The starting design is a nanobody docked against the helices and neighboring loops of a flagellar protein from Bacillaceae.

Target sequence: MSEAQKLLTNLLLLTEEIIQQANAIHPSMKENAPKQLERVQSLLDQRECVIKELDALLKLRRNEDGGQQALRWNEDEQQQIKRLQTLERTLQVKMGSLHQSFSKQMHRIHETKSMSKKYIAAYQTIATDGSFIDKRK

Starting nanobody: QVQLVESGGGLVQVGGSLRLSCVVSGSDFSLSIVGWYRQAPGKRREMVADIYLSSSTNYAGSVKGRFTISRDNAKKTSYLQMNNVKPEDTGVYYCRLENDGSYWGQGTQVTVSS

Co-folded model of the target and the binder:
């Protein structure tokens, strides 16, 4: 298995797990356990680390290939990319839905102070910028 | 259909600054390398800068320290910040998207005047 295949496999597994965990998050903030959003954020951080490793690998491939396409994927890698693109679309739909729901509830919580400050930080990330999907915002 | 639309070109004075944008649609931007290339009249198209999937970058020696490439995956946009421009920076600037294939924009003209 190529180094790229190993990194893409990790990316697929992390993305599948993120979707699984995101599907378990209730759209009503009060129904969620304290650590559910922390776990999703931790998985997103791990995914970003894998993407950075893939960056380094692709830069090396371009240098070895004398400036030819850095993204020359073999057939197995292409299948992994195709799968990952599908998962990414699924994840973005789910996170967008949660973002919209939590944005509404965050306004209400600021007025009523009905949740502890500890939980507000995780929800503010989703409610204000959707950083669970793209950490480079 | 994959579309790349460059913008931000125009006339700029020597020593000035200009910011180019490339907005991508119809492809998975986050899994693609983005490049900026330029072509002056009578010359071959040359690489200016690349940005990989996250933050790794490459620059042509002639623009290092003056140009900065960046990307915003949420907006499916790449930026090329051009500072301290020189007459030799004049040309048509093209955005390139690389995944399993290669896609090019139509280009935006940058003209550096004295």
């Amino acid at each position: 298995m190529s180094e790229a295949q190993k990194l893409l496999t990790n990316l697929l597994l992390l993305t599948e797990e993120i979707i699984q965990q995101a599907n378990a998050i209730h759209p009503s903030m009060k129904e969620n356990a304290p650590k559910q959003l922390e776990r999703v954020q931790s998985l997103l951080d791990q995914r970003e680390c894998v993407i950075k490793e893939l960056d380094a690998l692709l830069k090396l491939r371009r240098n070895e290939d004398g400036g030819q396409q850095a993204l020359r994927w073999n057939e197995d890698e292409q299948q992994q990319i195709k799968r990952l693109q599908t998962l990414e679309r699924t994840l973005q739909v789910k996170m967008g839905s949660l973002h919209q729901s939590f944005s509404k509830q965050m306004h209400r919580i600021h007025e009523t102070k009905s949740m502890s400050k500890k939980y507000i930080a995780a929800y503010q990330t989703i409610a204000t910028d959707g950083s669970f999907i793209d950490k480079r915002k | 259909q994959v579309q790349l639309v460059e913008s931000g070109g125009g006339l700029v004075q020597v020593g000035g600054s200009l910011r180019l944008s490339c907005v991508v649609s119809g492809s998975d931007f986050s899994l693609s390398i983005v490049g900026w290339y330029r072509q002056a009249p009578g010359k071959r198209r040359e690489m200016v800068a690349d940005i990989y999937l996250s933050s790794s970058t490459n620059y042509a020696g002639s623009v290092k320290g003056r140009f900065t490439i960046s990307r915003d995956n949420a907006k499916k946009t790449s930026y090329l910040q051009m500072n301290n421009v020189k007459p030799e920076d004049t040309g048509v600037y093209y955005c390139r998207l690389e995944n399993d294939g290669s896609y090019w924009g139509q280009g935006t003209q940058v003209t550096v005047s004295s």

Residues are numbered sequentially along each chain, not by an antibody scheme. The binder's CDR1 sets L31 against target L84 and Q85. In CDR2, Y52 lies across target D55, L58 and K59, while the backbone of the next few residues hydrogen-bonds to that same aspartate. Binder D50 and E98, the latter in CDR3, form salt bridges with target R62.

All structures here are computed, and each effect comes from comparing predicted interfaces, not from measurement. Every variant is built on the current lead and judged against it.

Q: What does S55→N do in the binder's CDR2?

A: It is predicted to boost binding, and the variant becomes the current lead. The serine's backbone hydrogen-bonded to target D55, whereas the longer asparagine rests against target R136. Binder S56 gains a hydrogen bond to target D55, and binder R96 one to the backbone of target Q69, though binder I33 leaves target L71. The benefit may come from this wider resettling as much as from the asparagine itself.

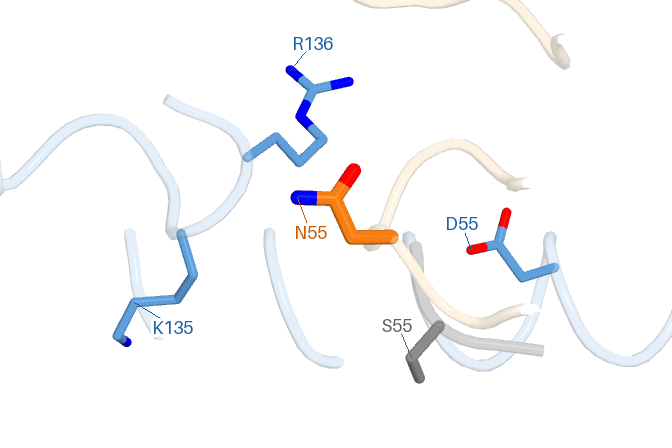
S55→N near target D55, K135 and R136, with the old side chain gray, the new one orange and target residues blue. In every panel, a dashed line is a polar contact in that particular model; the discussion ignores those that don't recur across predictions.

Q: How does Y52→H, also in CDR2, fare?

A: It comes out far behind in the prediction. Histidine still touches target D55 and K59 and even adds a hydrogen bond to D55, but both it and binder I33 lose contact with target L58. A smaller, more polar ring probably covers that leucine poorly, and the new bond does not compensate.

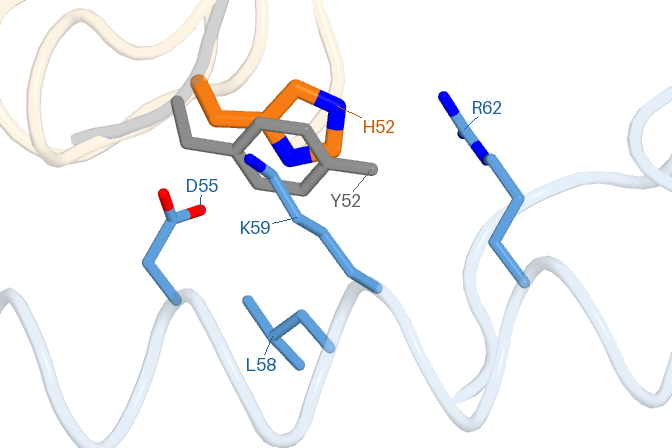
Y52→H with target D55, L58, K59 and R62.

Q: And Y52→E at the same position?

A: This mutation is computed to be unfavorable. Glutamate forms a salt bridge with target R62, but gives up the tyrosine's packing on target L58 and K59 and brings a negative charge close to target D55. Lost cover and repulsion together likely outweigh the new charge pair.

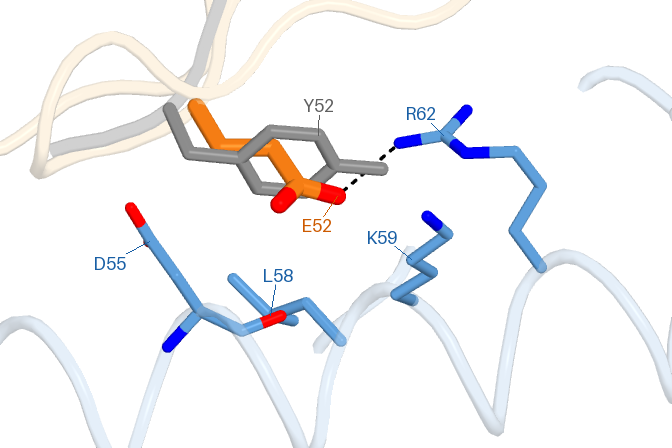
Y52→E beside target D55, L58, K59 and R62.

Q: What follows from L31→G in CDR1?

A: It is predicted to be very harmful. In the current lead, the leucine sits against target L84 and E88, and glycine has no side chain to take its place. The variant cannot be placed on the target with confidence, so its contacts are unknown. A lost hydrophobic anchor and a floppier loop are both plausible causes.

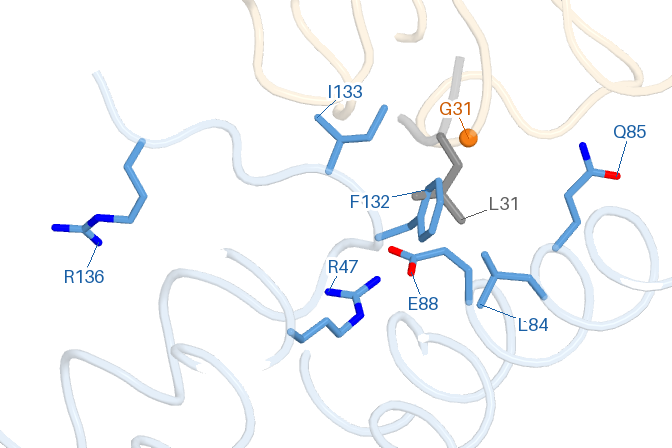
L31→G with surrounding target residues, including L84, Q85, E88 and R136.

Q: What is the effect of E98→K in CDR3?

A: Predicted binding is greatly diminished. The salt bridge with target R62 disappears, the lysine lies against target L71 instead, and the nanobody shifts, with its Y37 and R96 now hydrogen-bonding to target Q68. Reversing the charge seems to remove a pairing that holds the binder in position.

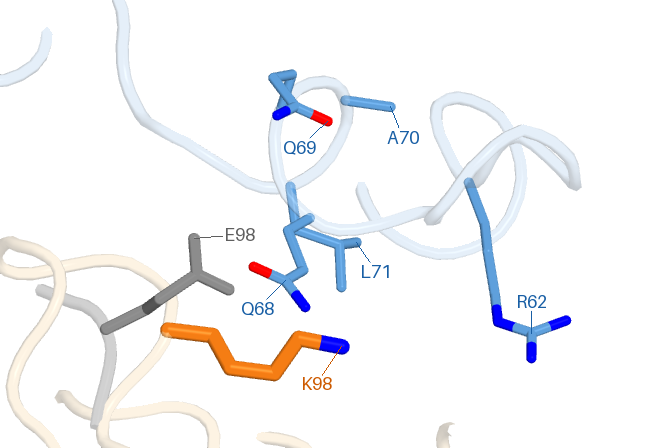
E98→K among target R62, Q68, Q69, A70 and L71.

Q: How does S54→N in CDR2 compare?

A: It is predicted to be harmless but no improvement, so serine stays. Asparagine keeps the backbone hydrogen bond to target D55 and trades the serine's side-chain bond for packing against target I51, K52 and D55. The exchange appears roughly even.

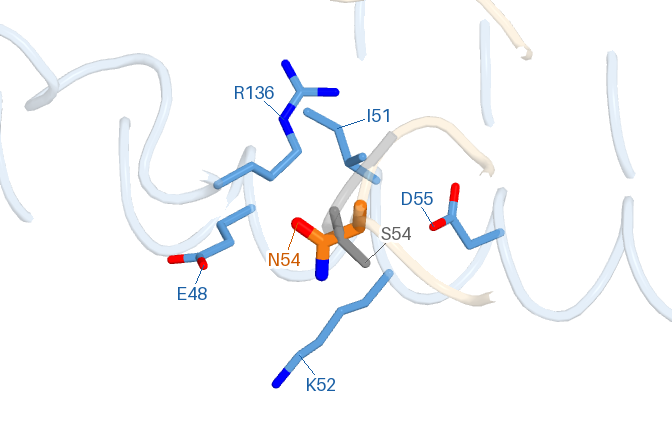
S54→N near target I51, K52 and D55.

Q: What about its neighbor, with L53→E?

A: The variant comes out behind in the prediction. Glutamate retains the backbone hydrogen bond to target D55 and touches target I51, but the backbone bond to target R136 is lost, as is the bond from binder S56 to that aspartate. An acid probably sits badly between a hydrophobic isoleucine and a negative charge.

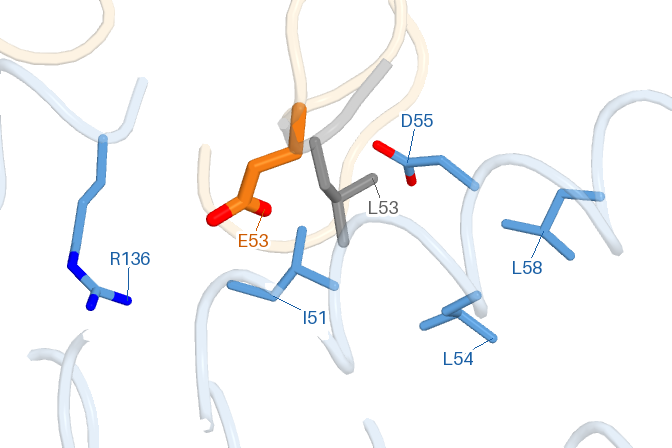
L53→E with target I51, L54, D55, L58 and R136.

Q: Where does N99→H in CDR3 land?

A: It is computed to be unfavorable. Both residues hydrogen-bond to target W73 through their backbone, and the histidine ring adds no contact. Elsewhere, binder S56 and R96 lose hydrogen bonds while binder Y52 and L53 gain contacts. These mixed changes do not clearly explain the result.

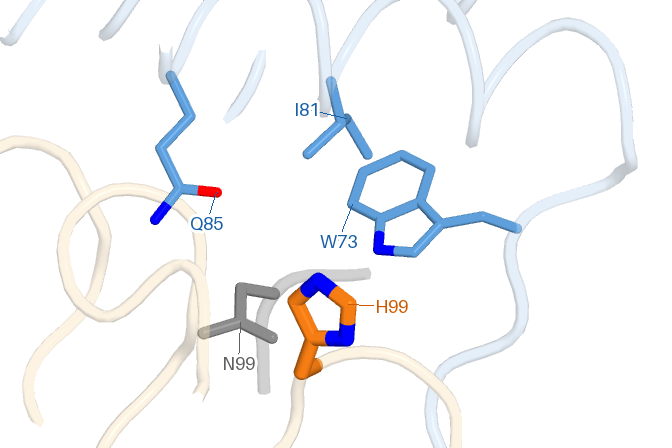
N99→H beside target W73, I81 and Q85.

Q: What happens with S54→K in CDR2?

A: The prediction is essentially unchanged, and the mutation is not kept. Lysine loses the serine's side-chain bond to target D55 and reaches target E48 for a salt bridge, but also approaches the like-charged target R136. These effects may cancel. As with asparagine, the backbone bond to target D55 survives, which could explain this position's tolerance.

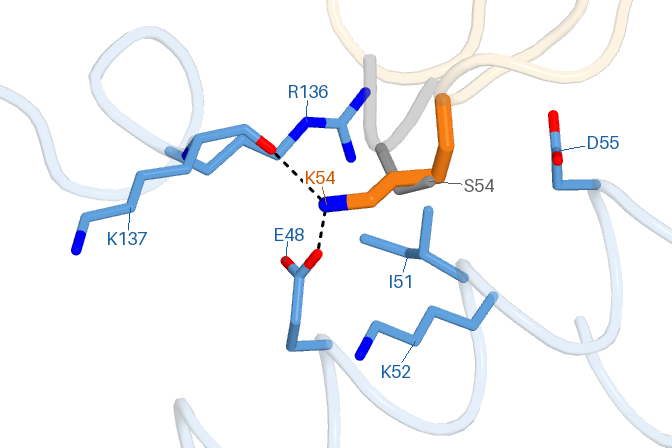
S54→K among target E48, I51, D55 and R136.

Q: How does N99→I in CDR3 turn out?

A: It is predicted to be helpful and joins S55→N in the current lead. Isoleucine preserves the backbone hydrogen bond to target W73 and adds packing against target W73 and I81. Binder S30 also gains a hydrogen bond to target E88, while binder S56 loses its side-chain bond to target D55. A nonpolar side chain appears to use this greasy patch in a way that asparagine and histidine do not.

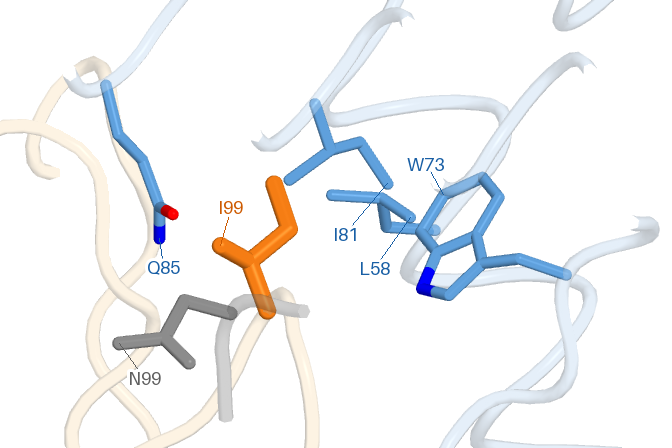
N99→I with target L58, W73, I81 and Q85.

Q: What does S102→D do further along CDR3?

A: This variant comes out ahead in the prediction and takes over as the current lead. Aspartate touches target A70 just as serine does, with no new charge partner, so local contacts do not explain the gain. Farther away, binder L31 gains a backbone hydrogen bond to target Q85 and binder S56 regains its bond to target D55, while binder D50 loses its salt bridge with target R62. The effect may be indirect.

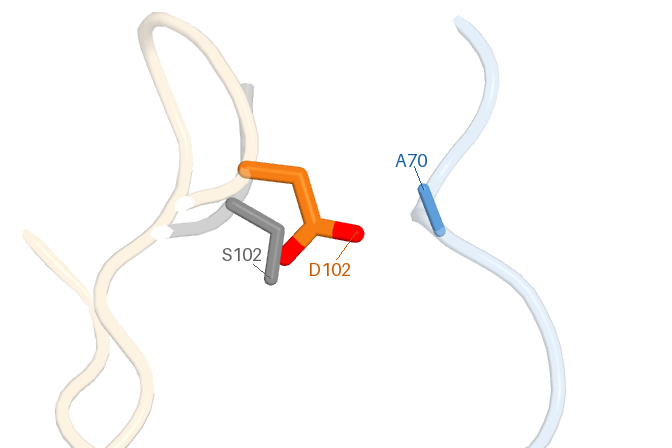
S102→D next to target A70.

Q: What comes of Y52→F in CDR2?

A: It is computed to be neutral, and tyrosine is retained. Phenylalanine covers the same target residues, D55, L58 and K59, and the salt bridge from binder D50 to target R62 returns. Set beside histidine and glutamate, this suggests that the large nonpolar ring matters and the hydroxyl is dispensable.

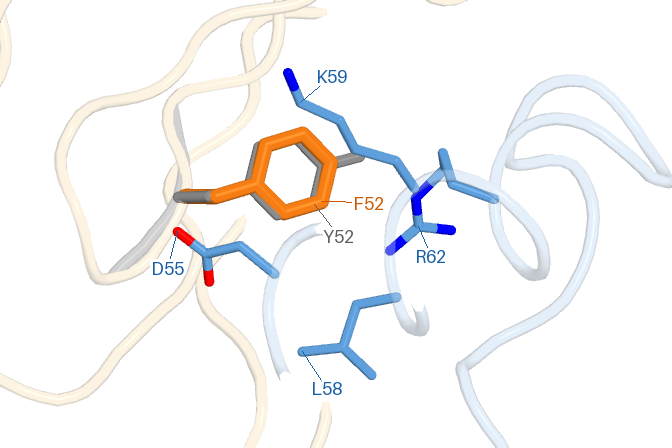
Y52→F against target D55, L58, K59 and R62.

Q: How does I99→F in CDR3 measure up?

A: It finishes level in the prediction, so isoleucine stays. Phenylalanine keeps the backbone bond to target W73 and the packing on target W73 and I81, and extends to target L8 and L54. The patch evidently has room for a bigger hydrophobic group, but the extra reach brings no clear benefit.

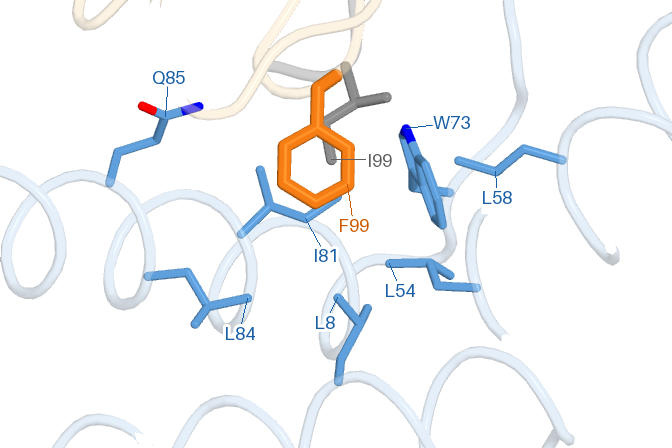
I99→F among target L8, L54, W73 and I81.

Q: What is the result of E98→W in CDR3?

A: It is predicted to diminish binding sharply. In the current lead, glutamate pairs with target R62 and hydrogen-bonds to the backbone of target L71. Tryptophan lies against both residues but makes neither polar interaction, and binder D50 pairing with the arginine does not rescue it. Together with the lysine variant, this points to a need for the acidic group here.

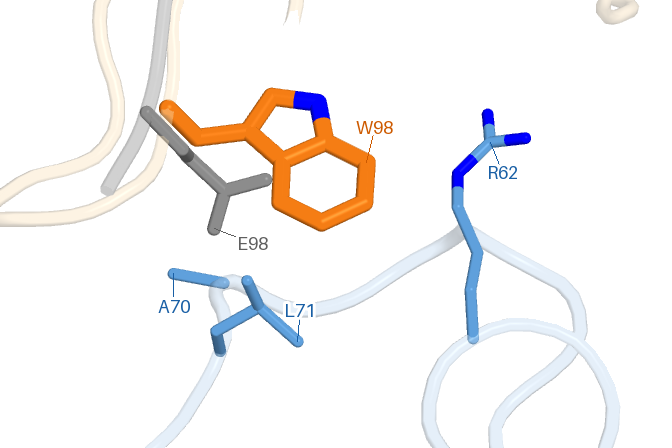
E98→W with target R62, A70 and L71.

Q: What does Y52→E do now that the current lead carries I99 and D102?

A: It is computed to be strongly unfavorable. This time the glutamate's salt bridge is with target K59, but it again sits near the negative target D55 and leaves target L58, which binder I33 also stops touching. With either basic partner, a salt bridge seems a poor substitute for the ring.

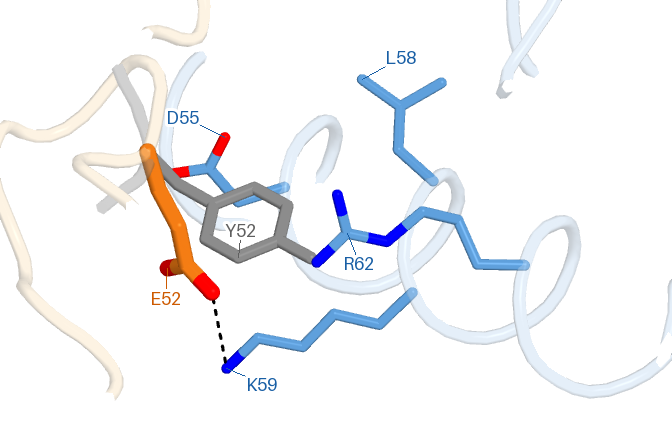
Y52→E on the updated binder, with target D55, L58, K59 and R62.

Q: What does L31→F do in CDR1?

A: It is predicted to be harmful. Phenylalanine still meets target L84 and E88 and reaches target R136, but loses the leucine's packing and backbone hydrogen bond with target Q85. Neighboring binder S30 also loses its backbone bond to target R136. Given the glycine result, this site probably depends on fit, with leucine's size and shape suiting it better than either extreme.

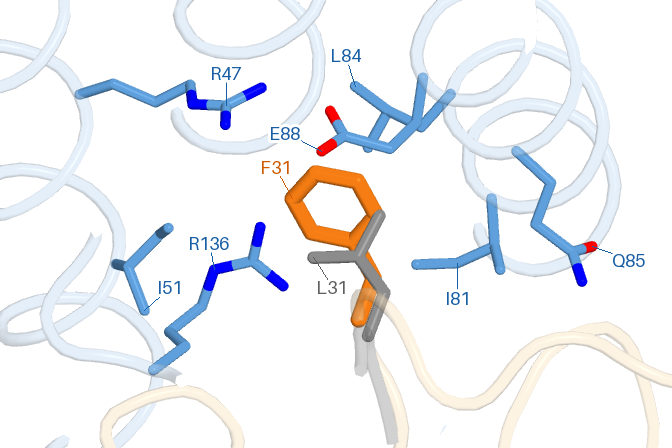
L31→F near target L84, Q85, E88 and R136.

The best design overall carries S55→N/N99→I/S102→D. It comes out far ahead of the start in the prediction, and its interface is modelled with confidence.

Final nanobody: QVQLVESGGGLVQVGGSLRLSCVVSGSDFSLSIVGWYRQAPGKRREMVADIYLSNSTNYAGSVKGRFTISRDNAKKTSYLQMNNVKPEDTGVYYCRLEIDGDYWGQGTQVTVSS

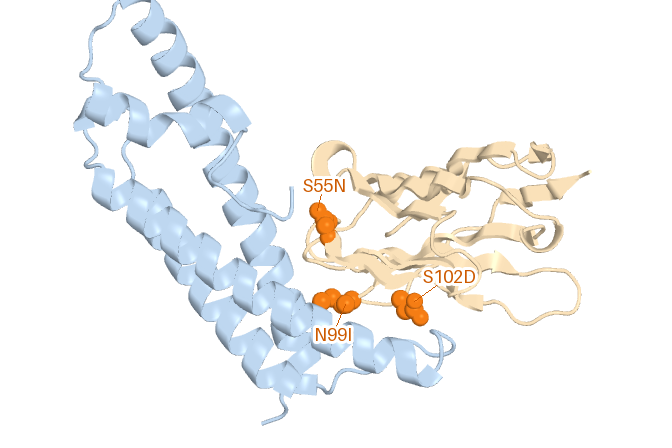
The final complex, with the target pale blue, the binder pale orange and the side chains that differ from the start as orange spheres.

Against this target, the predictions favor well-fitted nonpolar side chains at several binder positions: leucine at 31 against target L84 and Q85, tyrosine or phenylalanine at 52 over target L58, and isoleucine or phenylalanine at 99 against target W73 and I81. They also favor glutamate at binder 98, paired with target R62, and a CDR2 backbone that hydrogen-bonds to target D55. Leucine is preferred to glutamate at binder 53, while 54 accepts serine, asparagine or lysine. Asparagine at binder 55 and aspartate at 102 are predicted to help, for less certain reasons.

The binder changes to avoid, by the same predictions, are acids at 52 or 53 beside target D55, histidine at 52 or 99, glycine or a bulky ring at 31, and loss of the acid at 98. A new salt bridge or hydrogen bond is not predicted to pay off here when it costs the cover over target L58.